# Designing a minibinder against an SCP2 domain protein

The target was an SCP2 domain-containing protein from Pseudomonadota, and its sequence may represent just one domain of that protein.

Target sequence: MKLAFASAAWVDEARRVLEDLVSTRGEAGRKFSVCERFTTAPTDVAPSGTAAWHFRIDGKSVTVGAGEIGDADVQITADYRATLPAARLVYTREILAARATQRAAAPPPGIKGDMTKAPPYLVELHNRLALVTV

The starting design was a minibinder of 73 residues with three helices.

Starting sequence: GPPGPLTPRLERELRRNLRENLEEARAAGEPLTDEQIEARIDEFVDAIRDGRPPPRFQLLVFAFVRELRRAAR

This is the structural model for those sequences.
Amino acid sequence: MKLAFASAAWVDEARRVLEDLVSTRGEAGRKFSVCERFTTAPTDVAPSGTAAWHFRIDGKSVTVGAGEIGDADVQITADYRATLPAARLVYTREILAARATQRAAAPPPGIKGDMTKAPPYLVELHNRLALVTV
Amino acid sequence: GPPGPLTPRLERELRRNLRENLEEARAAGEPLTDEQIEARIDEFVDAIRDGRPPPRFQLLVFAFVRELRRAAR
């Protein structure tokens, strides 16, 4: 079954995946939160035109919800349709490693905050969702 | 142009992974032609080569670095 990117059903699946990953791989004392906003979203995904969701990780627990939060550690804003190919793509370790070994450039537009505390299992979160996203 | 993050080997692997994912979508019922699959692959690879990765990709690079440090312990 495929789920429209950033739709309510997609966020529900993201919650299920995150609950599994955080309960299994979460680390006591570690907190991390992300908010993503996707502009120009189809109205059947987001009547306002912006599809947004967020998660807050706290050790081995997580909360996930639709909509924006203003205090996430990392804030991502991107065009919905420009994001779809990436949202459907499984990233391999080799592609991620290639980027990690290149000399750092300024962060791409549309991301703010301190990424250095990102939990390692966010790669698996993305890849599992990519398989069910349309 | 700006230096891309991709060597020829890594570009081939990125293209292979993109194609596998799009072919899985097609097998699951998405109406994709071969031409549409290749066009989507080209568009994504061009964005990476031009130094404009999606923001989430950059976050995942940091998550991956954390994974490498965990594996080294």
């Amino acid at each position: 079954m495929k789920l429209a990117f950033a739709s309510a059903a997609w966020v529900d699946e993201a919650r299920r995946v995150l609950e599994d990953l955080v309960s299994t791989r979460g680390e006591a004392g570690r907190k991390f939160s992300v908010c993503e906003r996707f502009t120009t979203a189809p109205t059947d995904v987001a009547p306002s035109g912006t599809a947004a969701w967020h998660f807050r990780i706290d050790g081995k627990s997580v909360t996930v919800g639709a909509g924006e939060i203003g205090d996430a550690d990392v804030q991502i804003t991107a065009d919905y349709r420009a994001t779809l190919p990436a949202a459907r793509l499984v990233y391999t370790r080799e592609i991620l490693a290639a980027r990690a070994t290149q000399r750092a450039a300024a962060p791409p537009p549309g991301i703010k905050g301190d990424m250095t505390k990102a939990p390692p299992y966010l790669v698996e979160l993305h890849n599992r969702l990519a398989l069910v996203t349309v | 142009g700006p230096p891309g993050p991709l060597t020829p080997r890594l570009e081939r692997e990125l293209r292979r992974n993109l194609r596998e994912n799009l072919e899985e979508a097609r097998a699951a019922g998405e109406p994709l032609t071969d031409e549409q699959i290749e066009a989507r692959i080209d568009e994504f690879v061009d964005a990476i080569r031009d130094g404009r990765p999606p923001p989430r990709f950059q976050l995942l690079v940091f998550a991956f670095v954390r994974e490498l440090r965990r594996a080294a312990r």

The site combined a largely helical stretch of the target, around L89 to R99, with a neighbouring surface formed by F32, I76, M115, L122 and H126. At the outset, the binder's third helix lay across both regions, while its first and second helices met the helical stretch.

Every structure described here, and every gain, loss or lack of change, was estimated by computation rather than measured. Each candidate carried mutations in the binder and was compared with the running best, initially the starting design.

## 1. Candidate A25Y/P53G

With A25Y/P53G, the modelled interaction got stronger. A25, in the binder's first helix, had made no stable contact, whereas the larger tyrosine reached target L84 and R88. An aromatic ring suits both a leucine and the long stem of an arginine. Glycine at loop position 53 gave up proline's contact with target R99, but binder I48 now settled against target A98 and R99. Either mutation could have supplied the gain, and both entered the running best.

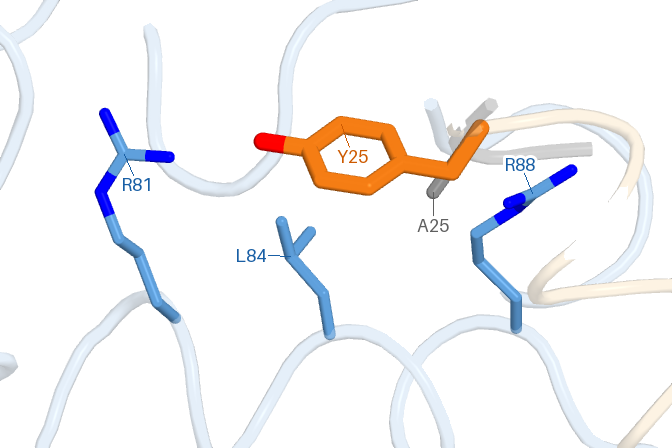
A25Y near target R81, L84 and R88, with the old binder overlaid on the new pose, the old side chain gray, the new one orange and target residues blue. The close-ups each come from a single predicted structure, whose polar contacts are dashed; some don't hold up in repeat predictions, and the text doesn't count them.

## 2. Candidate L10I/L68F

L10I/L68F weakened the modelled interaction. In the first helix, L10 had rested against target E94 and I95, but isoleucine, which branches closer to the backbone, only grazed E94. Phenylalanine at position 68, in the third helix, remained as marginal to target R93 as leucine had been. Binder I48 also lost target A98. Poorer packing along this target helix probably explained the decline, and the pair was dropped.

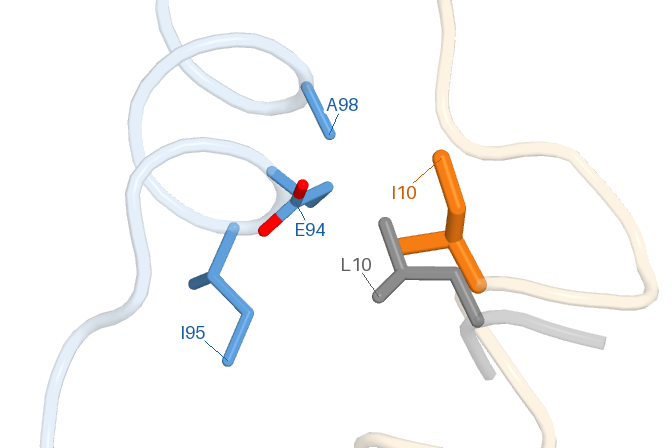
L10I beside target E94, I95 and A98.

## 3. Candidate R40M/P54Y

The modelled interaction was far weaker for R40M/P54Y, and no reliable bound structure emerged. R40, in the second helix, had hydrogen-bonded to the backbone of target R81, which a methionine side chain cannot do. P54 had only brushed target A86, but may have stiffened the loop leading into the third helix. Without a trustworthy structure, neither explanation could be checked.

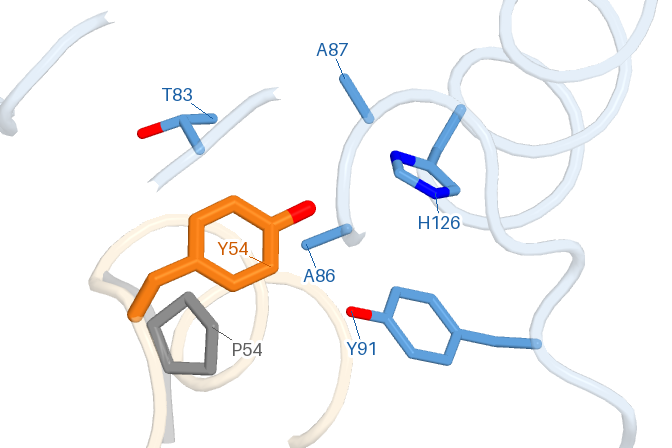
P54Y with target T83, A86, A87, Y91 and H126.

## 4. Candidate N21Q/L59P

N21Q/L59P also made the modelled interaction much weaker, leaving the binder's placement uncertain. N21, in the first helix, had lain against target R88, and L59, in the third, against target M115. Proline lacks the backbone hydrogen needed for helical bonding and has less nonpolar reach than leucine. It was the likelier culprit, although the longer glutamine was not tested alone.

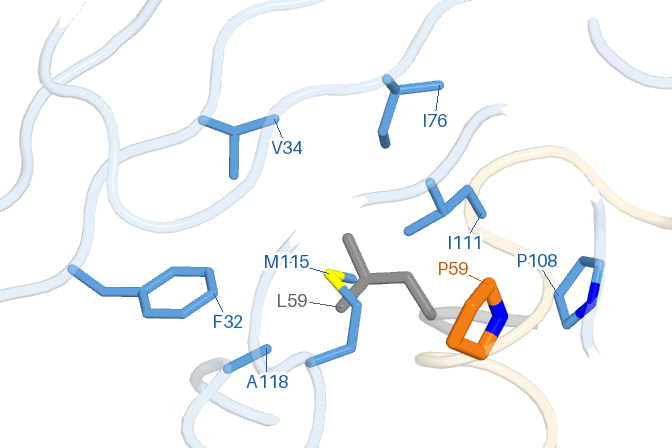
L59P among target F32, V34, I76, P108, I111, M115 and A118.

## 5. Candidate L14M/F64H

Introducing L14M/F64H gave a weaker modelled interaction. Methionine in the first helix kept leucine's contact with target L89 and added I95. In the third helix, F64 had covered target R93, L96 and A97, but the smaller, more polar histidine missed A97. Binder I48 also came away from target A98 and R99. These losses appeared to outweigh the added packing, and the running best stood.

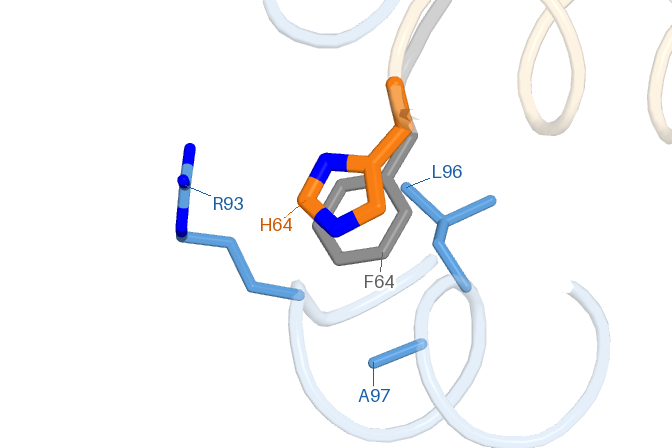
F64H against target R93, L96 and A97.

## 6. Candidate R9Y/R40D

For R9Y/R40D, the modelled interaction weakened. R9, in the first helix, had formed a salt bridge with target E94, and R40 had reached the backbone of target R81. Neither replacement held a lasting contact: tyrosine lacks the positive charge, and aspartate is short and cannot donate the hydrogen bond. New contacts along the binder's third helix evidently did not compensate.

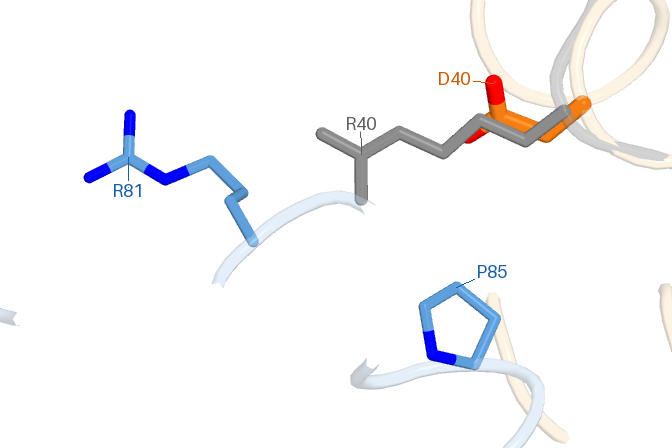
R40D near target R81 and P85.

## 7. Candidate D50W/L68E

D50W/L68E strengthened the modelled interaction. Leucine at position 68 had scarcely met target R93, whereas glutamate formed a salt bridge with it. Together with the phenylalanine in candidate 2, this suggested that the position benefited from complementary charge more than from bulk. Position 50, in the second helix, only skimmed target R103 as either aspartate or tryptophan, so its contacts explained little. Both mutations were carried forward, with their separate contributions unresolved.

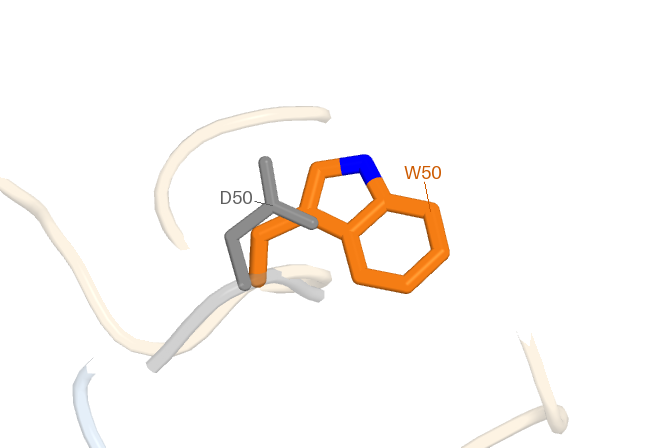
D50W, with no target residue close enough to be drawn.

## 8. Candidate R56S/L60I

The modelled interaction grew stronger with R56S/L60I, both in the third helix. R56 had made a salt bridge with target E36 and a hydrogen bond with H126, whereas serine only lightly touched E36 and I76. Isoleucine at position 60 kept leucine's target partners, Y91, L122, V123 and H126. Elsewhere, binder R40 and F44 gained packing against target P85 and A86, respectively, while binder E24 exchanged its salt bridge with target R88 for simple packing.

Burying a charged group costs it favorable contact with water, so serine may have relieved that cost or let the helix sit better. The contacts alone did not establish this. The pair joined the running best.

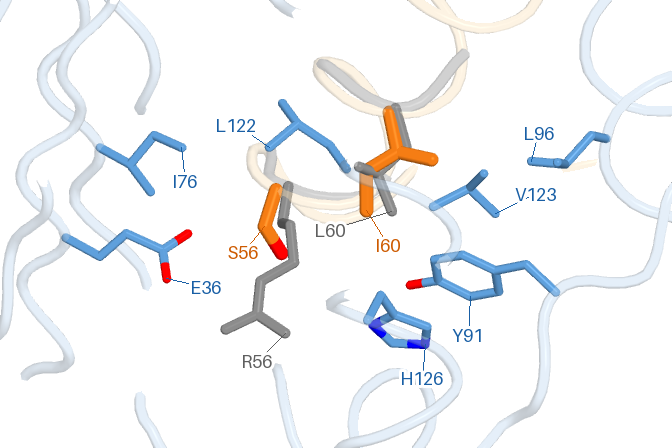
L60I and R56S among target E36, I76, Y91, L96, L122, V123 and H126.

## 9. Candidate P5E/S56R

P5E/S56R left the modelled interaction far weaker. Restoring arginine at position 56 recovered the bonds to target E36 and H126, but binder L18 lost target P85, and binder Y25 lost its hydrogen bond to the backbone of target L84. Position 5, in the N-terminal loop, remained peripheral near target A98. The arginine may have disturbed the wider fit, though the glutamate could also have contributed.

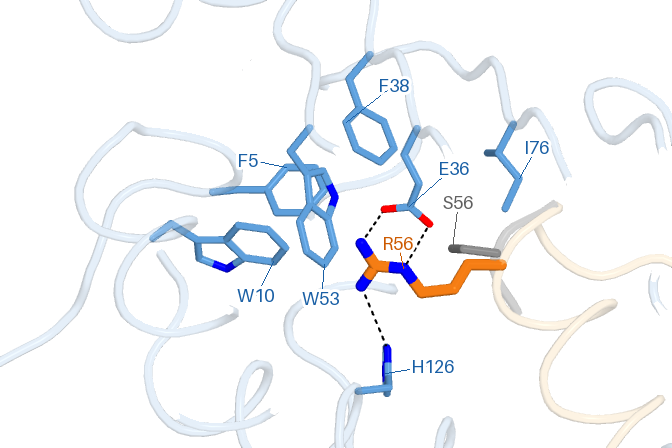
S56R surrounded by target F5, W10, E36, F38, W53, I76 and H126.

## 10. Candidate P5E/L22Y

A large drop in the modelled interaction followed P5E/L22Y. E5 again only grazed target A98, and tyrosine in the first helix retained leucine's contact with target P85. However, binder L18 lost target P85 and L89, and binder N21 lost its hydrogen bond to the backbone of target R88. The bulky ring may have displaced its neighbours, but P5E, shared with candidate 9, was also a suspect.

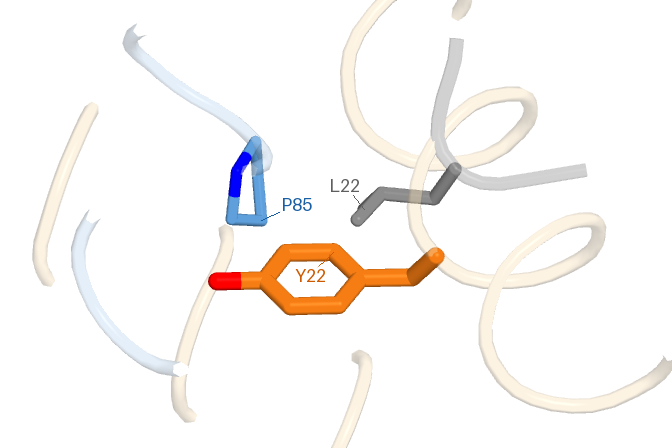
L22Y next to target P85.

## 11. Candidate G1S/F57Y

With G1S/F57Y, the modelled interaction became much weaker. The terminal residue made no persistent contact in either form. F57, in the third helix, had packed against target Y91 and R99, but tyrosine kept only Y91, and the backbone of binder G51 lost its hydrogen bond to target R99. The added hydroxyl probably fitted poorly in this largely nonpolar space.

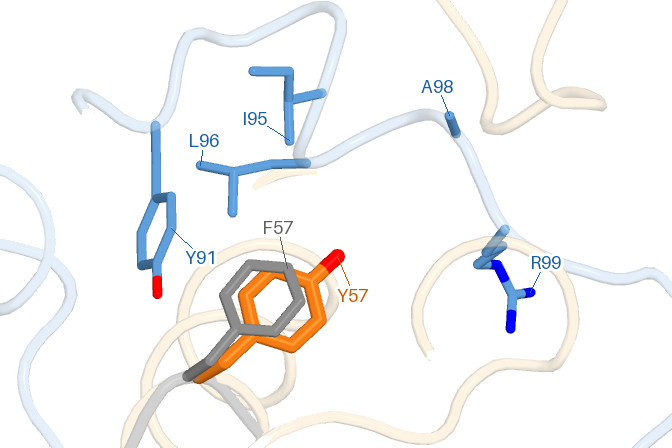
F57Y among target Y91, I95, L96, A98 and R99.

## 12. Candidate N21S/S56R

N21S/S56R sharply weakened the modelled interaction. Serine at position 21 still hydrogen-bonded to target R88 but lacked asparagine's packing against it. R56 regained its salt bridge with target E36, this time lying against F5, F38 and T83, while binder Y25 lost its backbone partner at target L84 and its packing on R88. Arginine at position 56 had now accompanied large losses with different partner mutations, reinforcing the inference that it suited this site poorly.

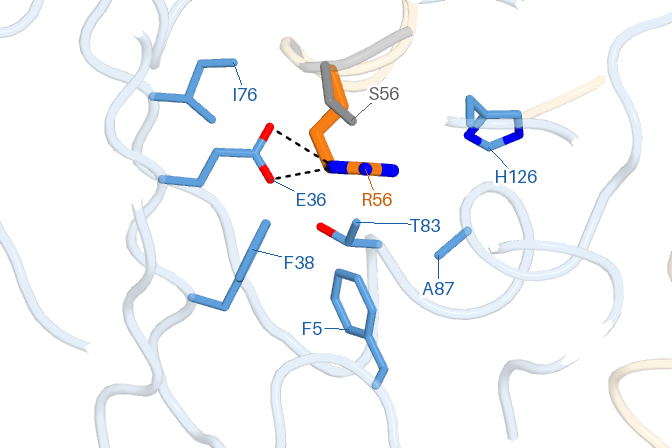
S56R with target F5, E36, F38, I76, T83, A87 and H126.

## 13. Candidate E24H/F62W

The modelled interaction was much weaker with E24H/F62W. Histidine in the first helix kept contact with target R88 and added V134, but removed a negative charge beside the arginine. In the third helix, tryptophan hydrogen-bonded to the backbone of target M115 but lost phenylalanine's packing on T116. Binder L59 shifted from target F32 toward V34 and I76, suggesting that the larger ring had disturbed the helix's seating.

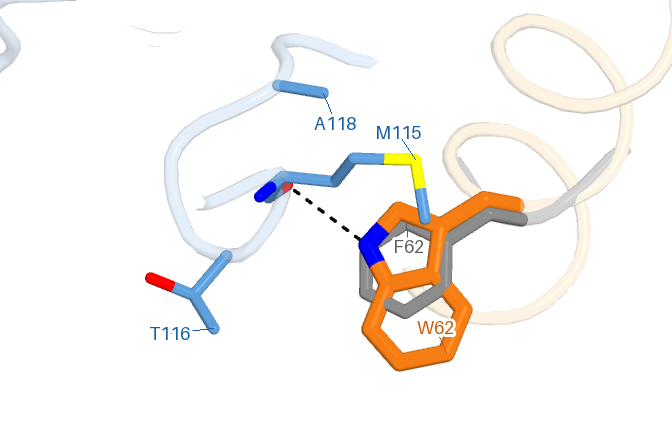
F62W beside target M115, T116 and A118.

## 14. Candidate I60L/F64E

I60L/F64E gave a far weaker modelled interaction and no dependable binding geometry. Leucine had already occupied position 60, against target Y91, L122, V123 and H126, in earlier well-defined complexes. Suspicion therefore fell mainly on F64E, which replaced the ring covering target R93, L96 and A97 with a charge. Although glutamate might pair with R93, it is a poor partner for leucine and alanine.

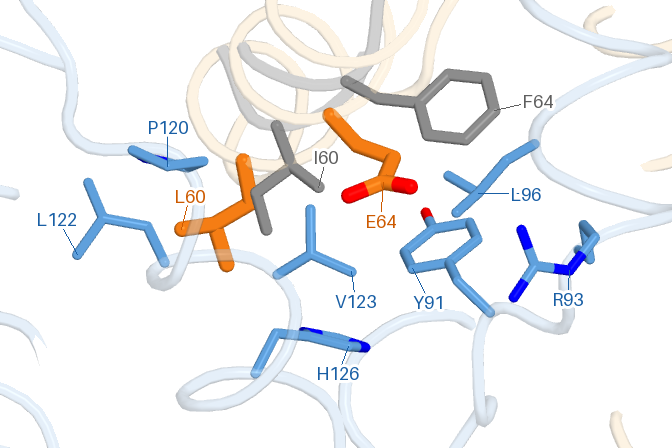
F64E and I60L near target Y91, R93, L96, P120, L122, V123 and H126.

## 15. Candidate P5Q/E67K

P5Q/E67K made the modelled interaction far weaker. Glutamine at position 5 stayed at the fringe of target A98. Lysine in the third helix kept glutamate's packing on target P120 and added a salt bridge with E124. However, the binder shifted, and its L18, Y25 and R40 lost contacts with target L89, L84 and P85, respectively. The new charge pair may have favored a poorer placement, or losing proline may have altered the loop.

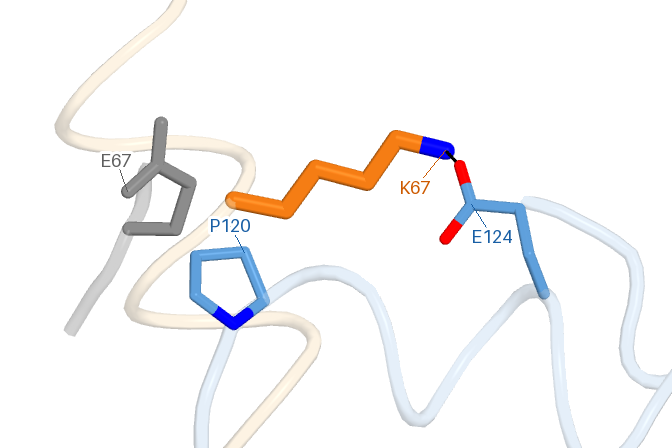
E67K beside target P120 and E124.

## 16. Candidate Y25L/I48M

Under Y25L/I48M, the modelled interaction weakened greatly. Leucine preserved tyrosine's packing on target L84, R88 and V134, but could not hydrogen-bond to the L84 backbone. Methionine in the second helix retained target A98 and R99 and added I95, while binder L18 lost target P85 and L89. Nonpolar contact at position 25 may not have been enough to hold the first helix in place.

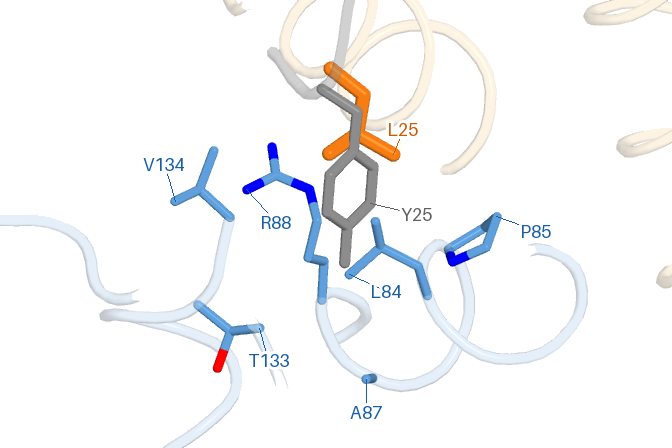
Y25L with target L84, P85, A87, R88, T133 and V134.

## 17. Candidate Y25N/I48F

Y25N/I48F produced a weaker modelled interaction. Asparagine touched target L84 and hydrogen-bonded to R88, but lost tyrosine's backbone bond and its packing on R88 and V134. Phenylalanine at position 48 added target I95, as methionine had. Tyrosine's combination of a broad ring and a polar tip seemed hard to replace, although both comparisons also changed position 48.

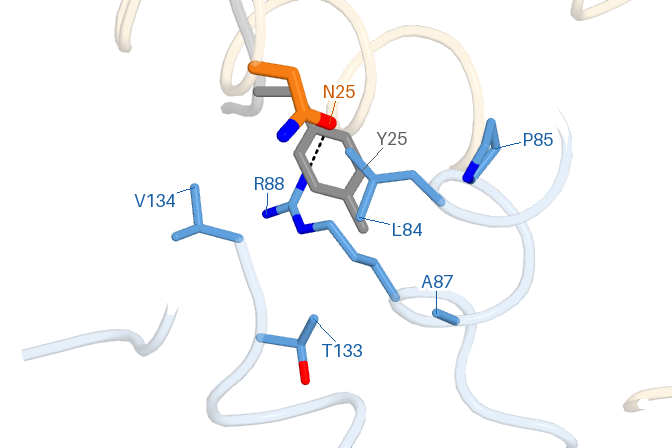
Y25N with target L84, P85, A87, R88, T133 and V134.

## 18. Candidate L6M/F64I

L6M/F64I greatly weakened the modelled interaction, and the complex could not be predicted with confidence. L6, in the N-terminal loop, had only brushed target A98, making position 64 the likelier cause. Isoleucine is nonpolar but lacks the flat ring that had covered target R93, L96 and A97, so shape probably mattered here as well as hydrophobicity.

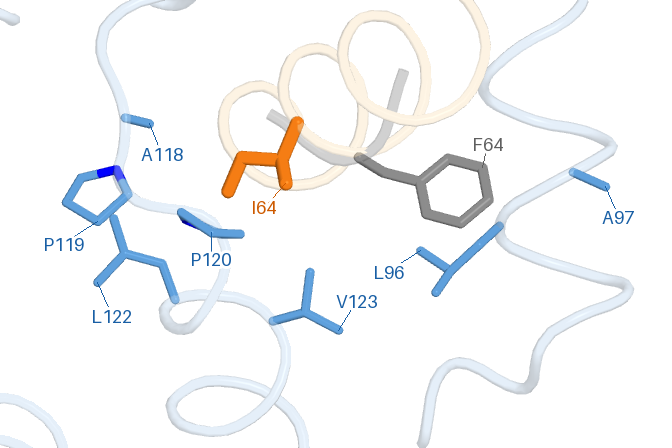
F64I near target L96, A97, A118, P119, P120, L122 and V123.

## The resulting design

Candidate 8 was the best overall, carrying A25Y/D50W/P53G/R56S/L60I/L68E. Its modelled interaction was far stronger than that of the starting design, and its interface was predicted with confidence.

Final sequence: GPPGPLTPRLERELRRNLRENLEEYRAAGEPLTDEQIEARIDEFVDAIRWGRGPPSFQLIVFAFVREERRAAR

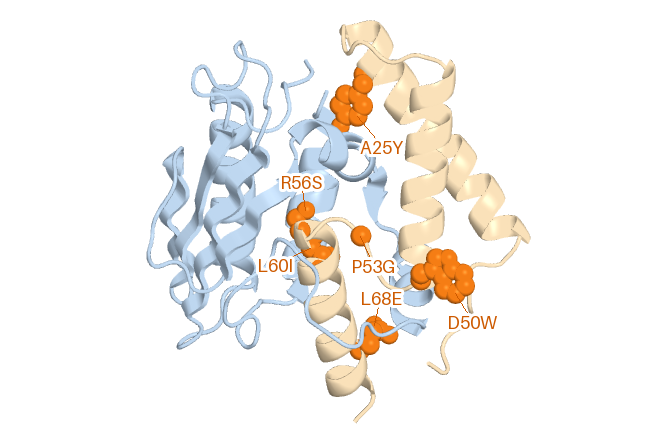
The whole final complex, with the target pale blue, the binder pale orange and side chains that differ from the start shown as orange spheres.

## What the predictions favored

The predictions favored a nonpolar face on the binder's third helix: F57 against target Y91 and R99, L59 against F32, M115 and L122, I60 against Y91, L122, V123 and H126, F62 against M115 and T116, and F64 against R93, L96 and A97. Small serine was preferred at binder position 56, and glutamate at 68 complemented target R93.

On the other helices, the favored design placed binder Y25 against target L84, R88 and V134, binder L18 against target P85 and L89, and binder I48 against target A98 and R99. Its arginines at positions 9 and 40 reached target E94 and the R81 backbone, respectively.

Because mutations came in pairs, these preferences remained inferences. The predictions argued against proline at binder position 59, arginine at 56, larger rings at 57 or 62, and replacing P5, Y25 or F64. Above all, they disfavored gaining a salt bridge or hydrogen bond at the expense of the surrounding packing.